# Antibody swaps against a Gracilimonas response regulator

The target is a response regulator from Gracilimonas, possibly just one domain of it.

Target sequence: MMSSKPVILYIDDEHINLFLFGRLMDKYFEVLTASSGPEGLRKLDEHPEIKVVITDLRMPKMDGLEFVEKAKSKFNDRPYLILSGFEKSDEVKEAIDEGLVQEYIQKPYSSEVVANRILESIPS

Starting antibody Fv, numbered sequentially along each chain: VH: QVQLVQSGAEVKKPGASVKVSCKASGYTFTNYYITWVRQAPGQGLEWMGWIDPQYGITNYAQRLQGRVTMTTDTSTSTAYMELRSLRSDDTAVYYCAREPLSSRAPPEEREVPWGQGTLVTVSS VL: DIQMTQSPSSLSASVGDRVTITCRASQSIDDYLNWYQQKPGKAPKLLISADNIRASGVPSRFSGSGSGTDFTLTISSLQPDDFATYYCQQRFSLQGTFGQGTKLEIK

Structure prediction before any mutation:
């Protein structure tokens, strides 16, 4: 019997970022992707096995914080992380302080560092 | 102060290969994609592909798949584009350009500097 | 692949004119569109990036509009330095497809 990789969900409106994240994280995780907040919510409905949710911050229509608020209202038993190329705003700092967002990781990133932080976020 | 300096013009025969270099300076080389674009005489811009210098991950234009290889040497901050099995319709000016990792970066980080171009002439 | 179709392919205009150039994508690219200016013998220069954001140092007479499939580059009052070829480029997919270009000539 082969051990299975944890299933994670990554949301980013940029298809290049979805491609790169999938390629870099594939050896650590089974990576599901979504190109929008609404698609991410549908993936959560369809895949209860998702252990960690990672989202980009700035996305059209539904940004990462709005996505996390909606997702966590229904799926509050797993961690939500932000992976962003932008500076951590006051709004993001508040979301972390309130426990809405567990961690903020700024791009560009080391794939090994990000993978370790995701692994450490999985509840034991 | 960002500069992309390309290798000099080349004259090749059909069936040969060409390798164009693009030496980058004035920024952290692994923080940006390198994109290659060519322009045949009197024609428009043709996207050829991109490379992520940190991981060597590439994506090529479908019509060039199998003939093109893009690489980087991070120790010298240099990108390379090799085009094999040259044909006369490969005669073009070949450009490298630095593209941001995120389309959502602040405006000042969205600049796309270009190399000066390298004329490759393929003549029978 | 996403096809990018520019219109018109060429036009003639006078200094002071308002000029519009359109770019249509074969499918939605949200707002992931770049506009470039290219003068003969020179590398292209970025004018407009995603969300119609003007690049640093680009005069305010250049503006972009549109999202989804239909995009427009506008030059509000044409200057002598603006006679060039203009390209749109989508950066939505893994391919960075360019439009065929629009040549803007002095009348």
């Amino acid at each position: 019997m082969m051990s299975s990789k944890p299933v994670i969900l990554y949301i980013d409106d940029e298809h290049i970022n979805l491609f790169l994240f999938g390629r870099l994280m594939d050896k650590y995780f089974e990576v599901l992707t979504a190109s929008s907040g609404p698609e991410g919510l549908r993936k959560l409905d369809e895949h209860p096995e998702i252990k960690v949710v990672i989202t980009d911050l700035r996305m059209p229509k539904m940004d990462g914080l709005e996505f996390v608020e909606k997702a966590k209202s229904k799926f509050n038993d797993r961690p939500y992380l932000i992976l962003s190329g932008f500076e951590k705003s006051d709004e993001v700092k508040e979301a972390i302080d309130e426990g809405l967002v567990q961690e903020y990781i700024q791009k560009p990133y080391s794939s090994e560092v990000v993978a370790n932080r995701i692994l450490e976020s999985i509840p034991s | 102060q960002v500069q992309l300096v390309q290798s000099g013009a080349e004259v090749k025969k059909p069936g040969a290969s060409v390798k164009v270099s693009c030496k980058a300076s004035g920024y952290t080389f692994t923080n940006y994609y390198i994109t290659w674009v060519r322009q045949a005489p009197g024609q428009g811009l043709e996207w050829m592909g991109w490379i992520d210098p940190q991981y060597g991950i590439t994506n090529y234009a479908q019509r060039l798949q199998g003939r093109v290889t893009m690489t980087t040497d991070t120790s010298t901050s240099t990108a390379y584009m090799e085009l094999r099995s040259l044909r006369s319709d490969d005669t073009a000016v070949y450009y490298c350009a630095r593209e941001p990792l995120s389309s959502r970066a602040p405006p000042e980080e969205r600049e796309v500097p270009w190399g000066q171009g390298t004329l490759v002439t393929v003549s029978s | 692949d996403i096809q990018m179709t520019q219109s018109p392919s060429s036009l003639s205009a006078s200094v002071g004119d308002r000029v519009t150039i359109t770019c249509r994508a074969s499918q939605s690219i949200d707002d992931y569109l770049n506009w470039y200016q290219q003068k003969p013998g020179k590398a292209p220069k970025l004018l407009i990036s995603a969300d119609n954001i003007r690049a640093s140092g680009v005069p305010s007479r250049f503006s972009g509009s549109g999202s989804g499939t239909d995009f427009t580059l506008t030059i509000s009052s044409l200057q002598p330095d603006d006679f060039a070829t203009y390209y749109c480029q989508q950066r939505f997919s893994l391919q960075g497809t360019f439009g065929q270009g629009t040549k803007l000539e002095i009348k």

All structures and binding effects described here are computed, and none has been measured.

## Heavy Q54F

What happens when phenylalanine replaces heavy Gln54 in CDR-H2? Predicted affinity rises, and this design becomes the baseline. Glutamine only grazes target Tyr109 and Ser110, whereas the ring rests against target Pro108, a nonpolar contact that plausibly explains the gain. Elsewhere, heavy Arg104 gains a backbone hydrogen bond with target Arg58, while it and heavy Pro106 lose contact with target Phe86.

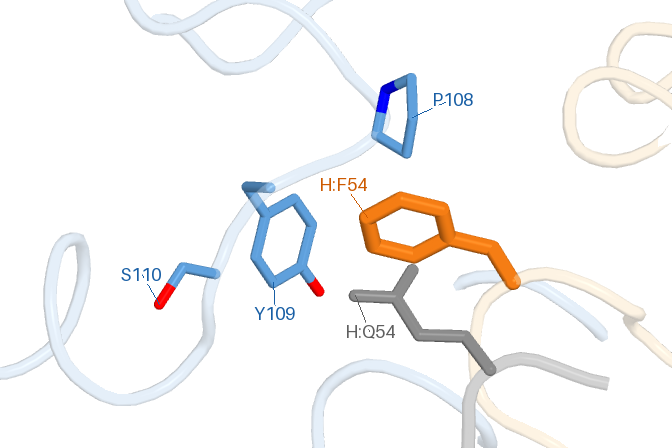
Heavy Q54F beside target Pro108, Tyr109 and Ser110, with the old side chain gray, the new one orange and target residues blue. These views use one predicted model apiece and draw its polar contacts as dashes; the text counts only contacts that most of the models share.

## Heavy S102H and light R91D

How does the design fare with histidine at heavy 102 in CDR-H3 and aspartate at light 91 in CDR-L3? Computed binding goes down sharply, so both swaps are dropped. In the baseline, heavy Ser102 lightly touches target Glu14 and Phe86, and light Arg91 brushes target Ile16. The new design cannot be placed reliably on the target. Crowding or charge reversal could be responsible, but the two cannot be separated.

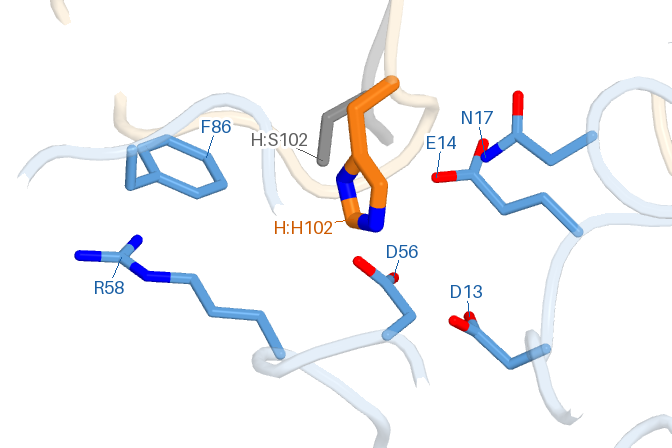
Heavy S102H, laid onto the earlier design's pose, near target Asp13, Glu14, Asn17 and Phe86.

## Heavy Y33D

What does aspartate do in place of heavy Tyr33 in CDR-H1? The modelled interaction gets weaker, and tyrosine stays. Its ring covers target Ile16 and Leu20, and it hydrogen-bonds to target Asn17. Aspartate retains only a faint contact with target Ile16, probably being too short and too polar for this greasy helical surface.

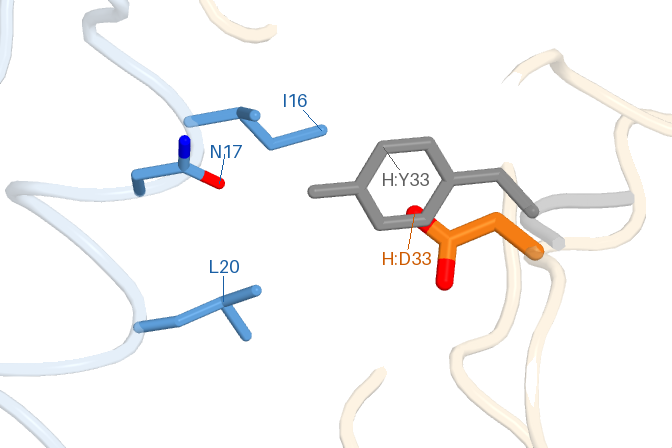
Heavy Y33D with target Ile16, Asn17 and Leu20.

## Heavy Y55R and I57L

What follows from putting arginine at heavy 55 and leucine at heavy 57, both in CDR-H2? The modelled interface deteriorates severely, and the baseline stands. Heavy Tyr55 lies against target Leu24 and Tyr109 and hydrogen-bonds to the latter's backbone, while heavy Ile57 meets target Leu20, Arg23 and Leu24. After the swaps, no trustworthy binding arrangement emerges. Losing the ring, adding charge or shifting the side-chain branch could each disturb the fit.

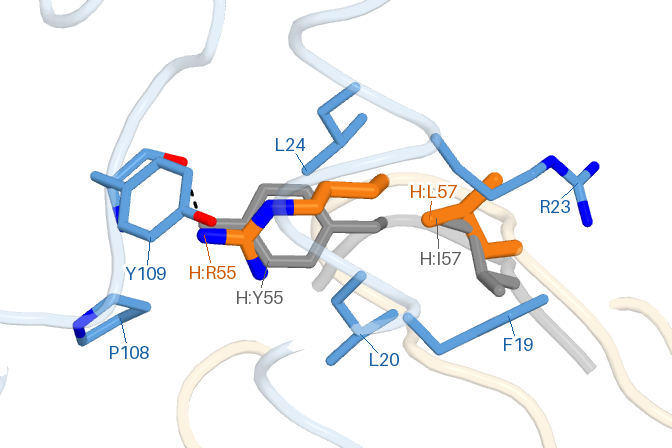
Heavy Y55R and I57L near target Leu20, Arg23, Leu24 and Tyr109.

## Heavy Y55F

What if heavy Tyr55 loses only its hydroxyl? The design is predicted to bind far more weakly and is set aside. Phenylalanine preserves the contacts with target Leu24 and Tyr109 but cannot hydrogen-bond to that tyrosine's backbone. Light Tyr32 also loses its packing against target Asp13. The hydroxyl appears to be an anchor, which arginine may also have failed to replace in the previous design.

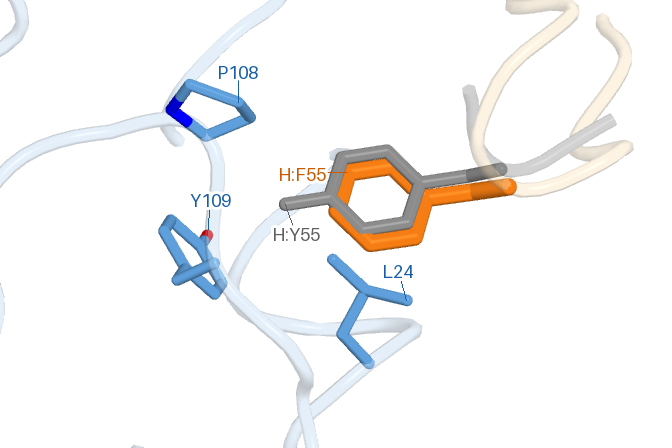
Heavy Y55F with target Leu24, Pro108 and Tyr109.

## Heavy S103V

How does valine compare with heavy Ser103 in CDR-H3? Predicted affinity is essentially unchanged, so the baseline keeps serine. Serine hydrogen-bonds to target Glu14 through both its side chain and the backbone. Valine keeps the backbone bond and substitutes packing for the other, suggesting that the hydroxyl is replaceable here.

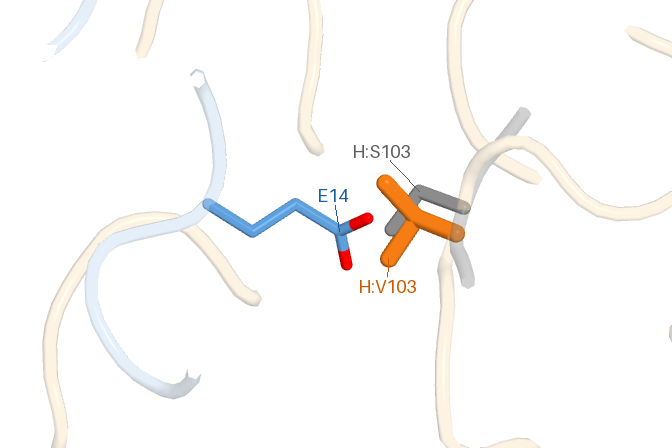
Heavy S103V beside target Glu14.

## Light F92S

What is the effect of shrinking light Phe92 in CDR-L3 to serine? Computed binding holds about level, and the swap is not adopted. The ring sits against target His15, which serine hardly reaches. That contact seems to contribute little, as does the backbone bond between heavy Arg104 and target Arg58, which also disappears.

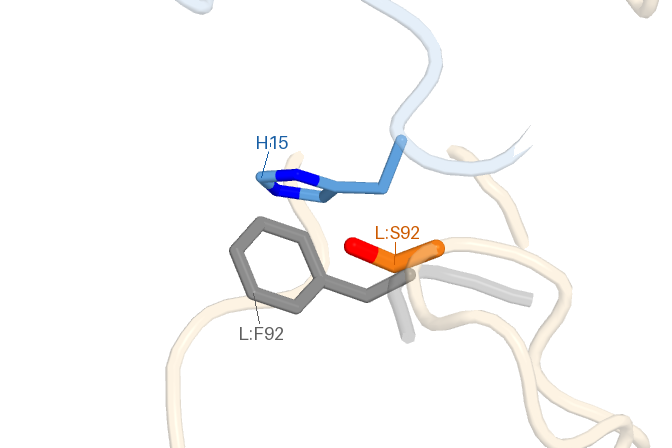
Light F92S beside target His15.

## Light L94D

What comes of exchanging light Leu94 in CDR-L3 for aspartate? Predicted affinity falls, so leucine remains. Leucine touches target Ile16 and Phe19, but aspartate meets only the latter, and its charge likely suits this nonpolar patch poorly. Heavy Thr58 and Asn59 pick up contacts with target Arg23 and Phe19, respectively, while light Tyr32 loses packing against target Asp13.

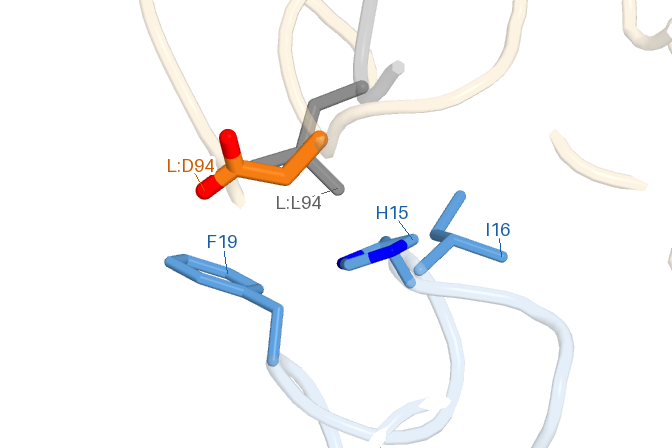
Light L94D with target His15, Ile16 and Phe19.

## Heavy Y33E

How does glutamate, a carbon longer than aspartate, fare at heavy 33? Computed binding goes down, leaving the baseline in place. Glutamate only skims target Ile16 and Leu20 and lacks tyrosine's hydrogen bond to target Asn17. Both acids give up the same packing, which suggests that this spot favors a broad, uncharged side chain.

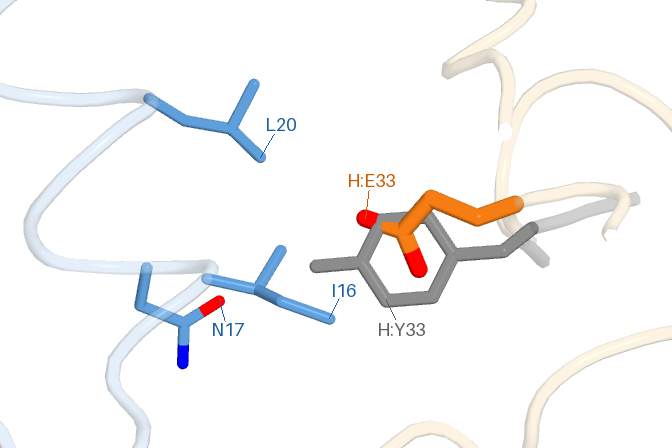
Heavy Y33E with target Ile16, Asn17 and Leu20.

## Heavy S103R

What does arginine do in place of heavy Ser103? The modelled interaction is about as strong as before, and serine is retained. Arginine trades the side-chain hydrogen bond to target Glu14 for a salt bridge, and heavy Ala105 gains contact with target Phe86. Serine, valine and arginine all keep the backbone bond to target Glu14, which may be why they perform alike.

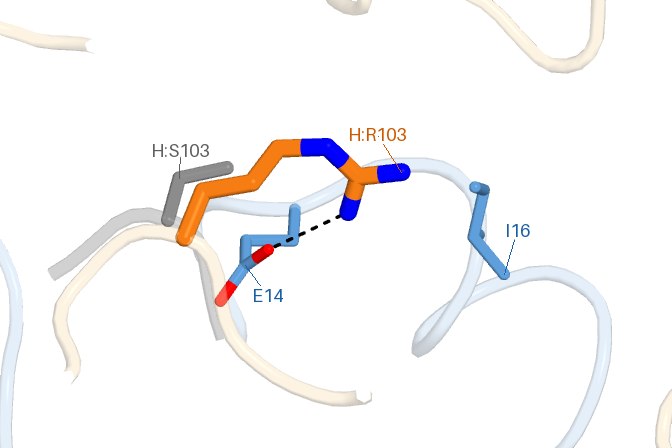
Heavy S103R with target Glu14 and Ile16.

## Light Y32F

What if light Tyr32 in CDR-L1 loses its hydroxyl? This design is predicted to bind more tightly and becomes the baseline. Phenylalanine still lies against target Asp13 and Glu14 but gives up tyrosine's hydrogen bonds to the aspartate's side chain and backbone. Heavy Pro106 regains contact with target Phe86, and heavy Arg104 loses its backbone bond with target Arg58. The contacts do not clearly explain the gain, though the hydroxyl's bonds may not have repaid the cost of shedding water.

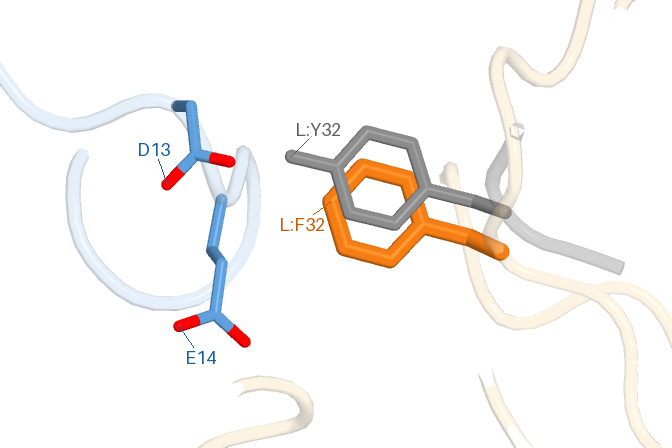
Light Y32F with target Asp13 and Glu14.

## Light L94Q

How does glutamine, polar but neutral, compare with light Leu94? The modelled interface deteriorates, and the swap is discarded. Like aspartate, glutamine keeps contact with target Phe19 and loses target Ile16, while light Phe32 loses its packing against target Asp13. Charge alone therefore seems not to be the problem: leucine's nonpolar reach to both residues probably matters.

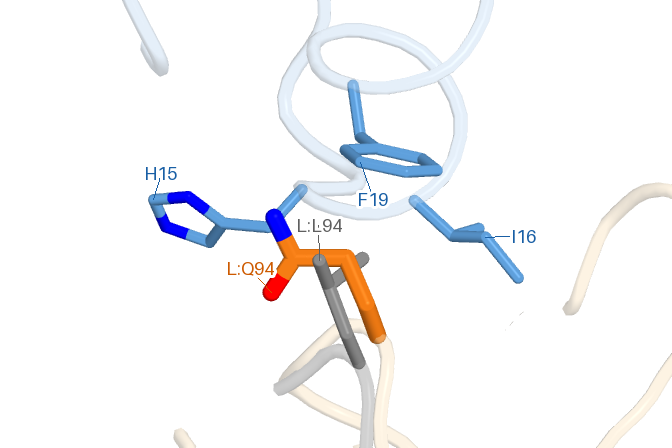
Light L94Q with target His15, Ile16 and Phe19.

## Heavy F54Y

What happens when heavy Phe54 acquires a hydroxyl? Computed binding hardly moves, so phenylalanine stays. Both rings rest against target Pro108 and Tyr109, and the hydroxyl adds no hydrogen bond to the target. Heavy Ala105 gains contact with target Phe86, to no evident benefit. The ring seems to be what counts.

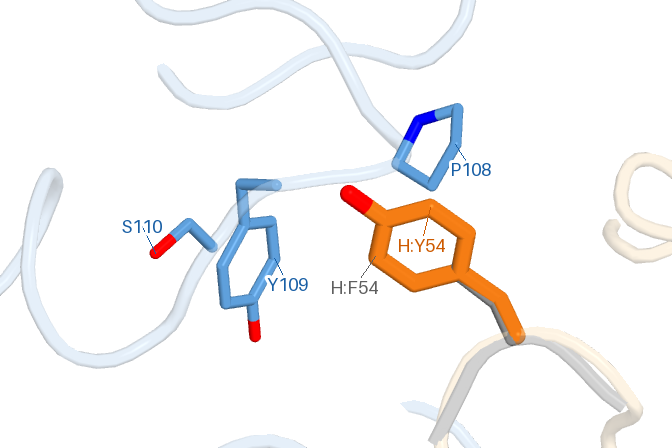
Heavy F54Y with target Pro108, Tyr109 and Ser110.

## Heavy A105G and E109R

What results from glycine at heavy 105 together with arginine at heavy 109, both in CDR-H3? The modelled interaction gets stronger, and the baseline takes both swaps. The old alanine and glutamate each just graze target Phe86. Now heavy Arg109 lies against that ring, while heavy Gly105 brushes it and target Arg58. Heavy Ser102 also gains contact with the ring as heavy Pro106 loses it. Arginine often pairs well with aromatic faces, and glycine may let the loop adjust, but neither can be credited alone.

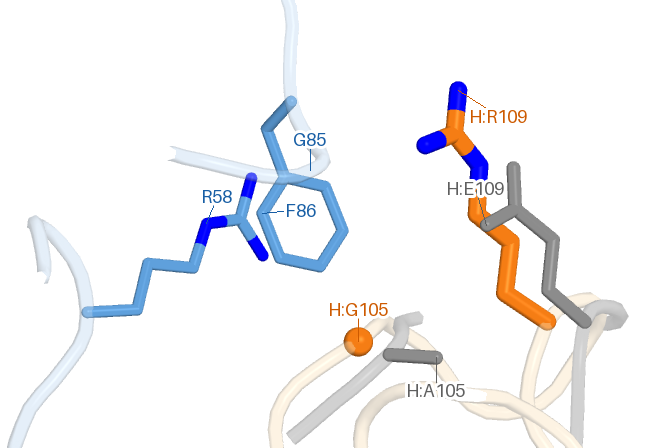
Heavy A105G and E109R with target Arg58, Gly85 and Phe86.

## Light F92Y

What does tyrosine do in place of light Phe92? Predicted affinity stays about the same, and the baseline is unchanged. Tyrosine keeps the ring contact with target His15 and adds a hydrogen bond to it. Since serine, phenylalanine and tyrosine fare similarly, this contact appears to carry little weight.

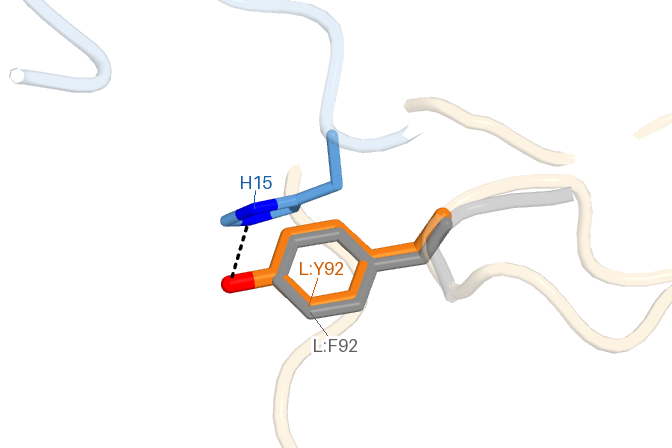
Light F92Y beside target His15.

## The resulting design

The best design carries heavy Q54F, A105G and E109R with light Y32F. It has a confidently modelled interface and is predicted to bind far more tightly than the starting antibody.

Final sequence: VH: QVQLVQSGAEVKKPGASVKVSCKASGYTFTNYYITWVRQAPGQGLEWMGWIDPFYGITNYAQRLQGRVTMTTDTSTSTAYMELRSLRSDDTAVYYCAREPLSSRGPPERREVPWGQGTLVTVSS VL: DIQMTQSPSSLSASVGDRVTITCRASQSIDDFLNWYQQKPGKAPKLLISADNIRASGVPSRFSGSGSGTDFTLTISSLQPDDFATYYCQQRFSLQGTFGQGTKLEIK

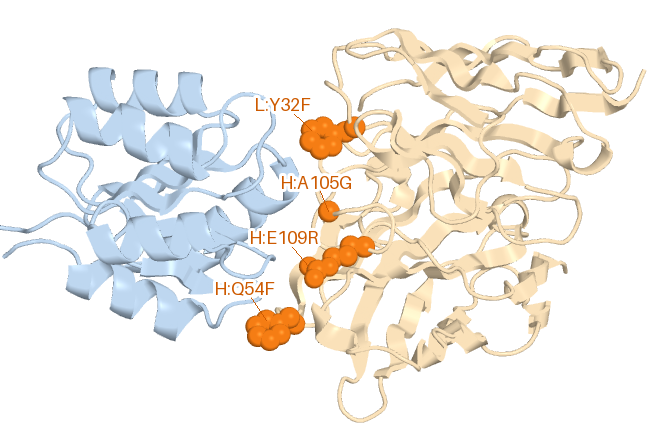
The final complex, with the target pale blue, the binder pale orange and side chains that differ from the start as orange spheres.

## What this target wants from a binder

The predictions favor large, uncharged side chains over the helical surface formed by target Ile16, Phe19, Leu20 and Leu24. Heavy Tyr33 and light Leu94 help cover it, alongside heavy Trp50 and Ile57, neither tested alone. At the target's Pro108–Tyr109 loop, they favor an aromatic ring at heavy 54 and tyrosine at heavy 55, whose hydroxyl reaches the target backbone.

Around target Asp13 and Glu14, they favor phenylalanine at light 32, with heavy Ser102 and Ser103 supplying hydrogen bonds and the untested heavy Arg104 a salt bridge. Near target Phe86, they favor heavy Gly105 and Arg109 as a pair. Heavy 103 and light 92 tolerate varied side chains.

The predictions argue against acids at heavy 33, polar residues at light 94, losing the hydroxyl at heavy 55, and combining heavy S102H with light R91D. Each hydrogen bond needs judging in its own setting, since the same tyrosine-to-phenylalanine swap lowers predicted affinity sharply at heavy 55 and raises it at light 32.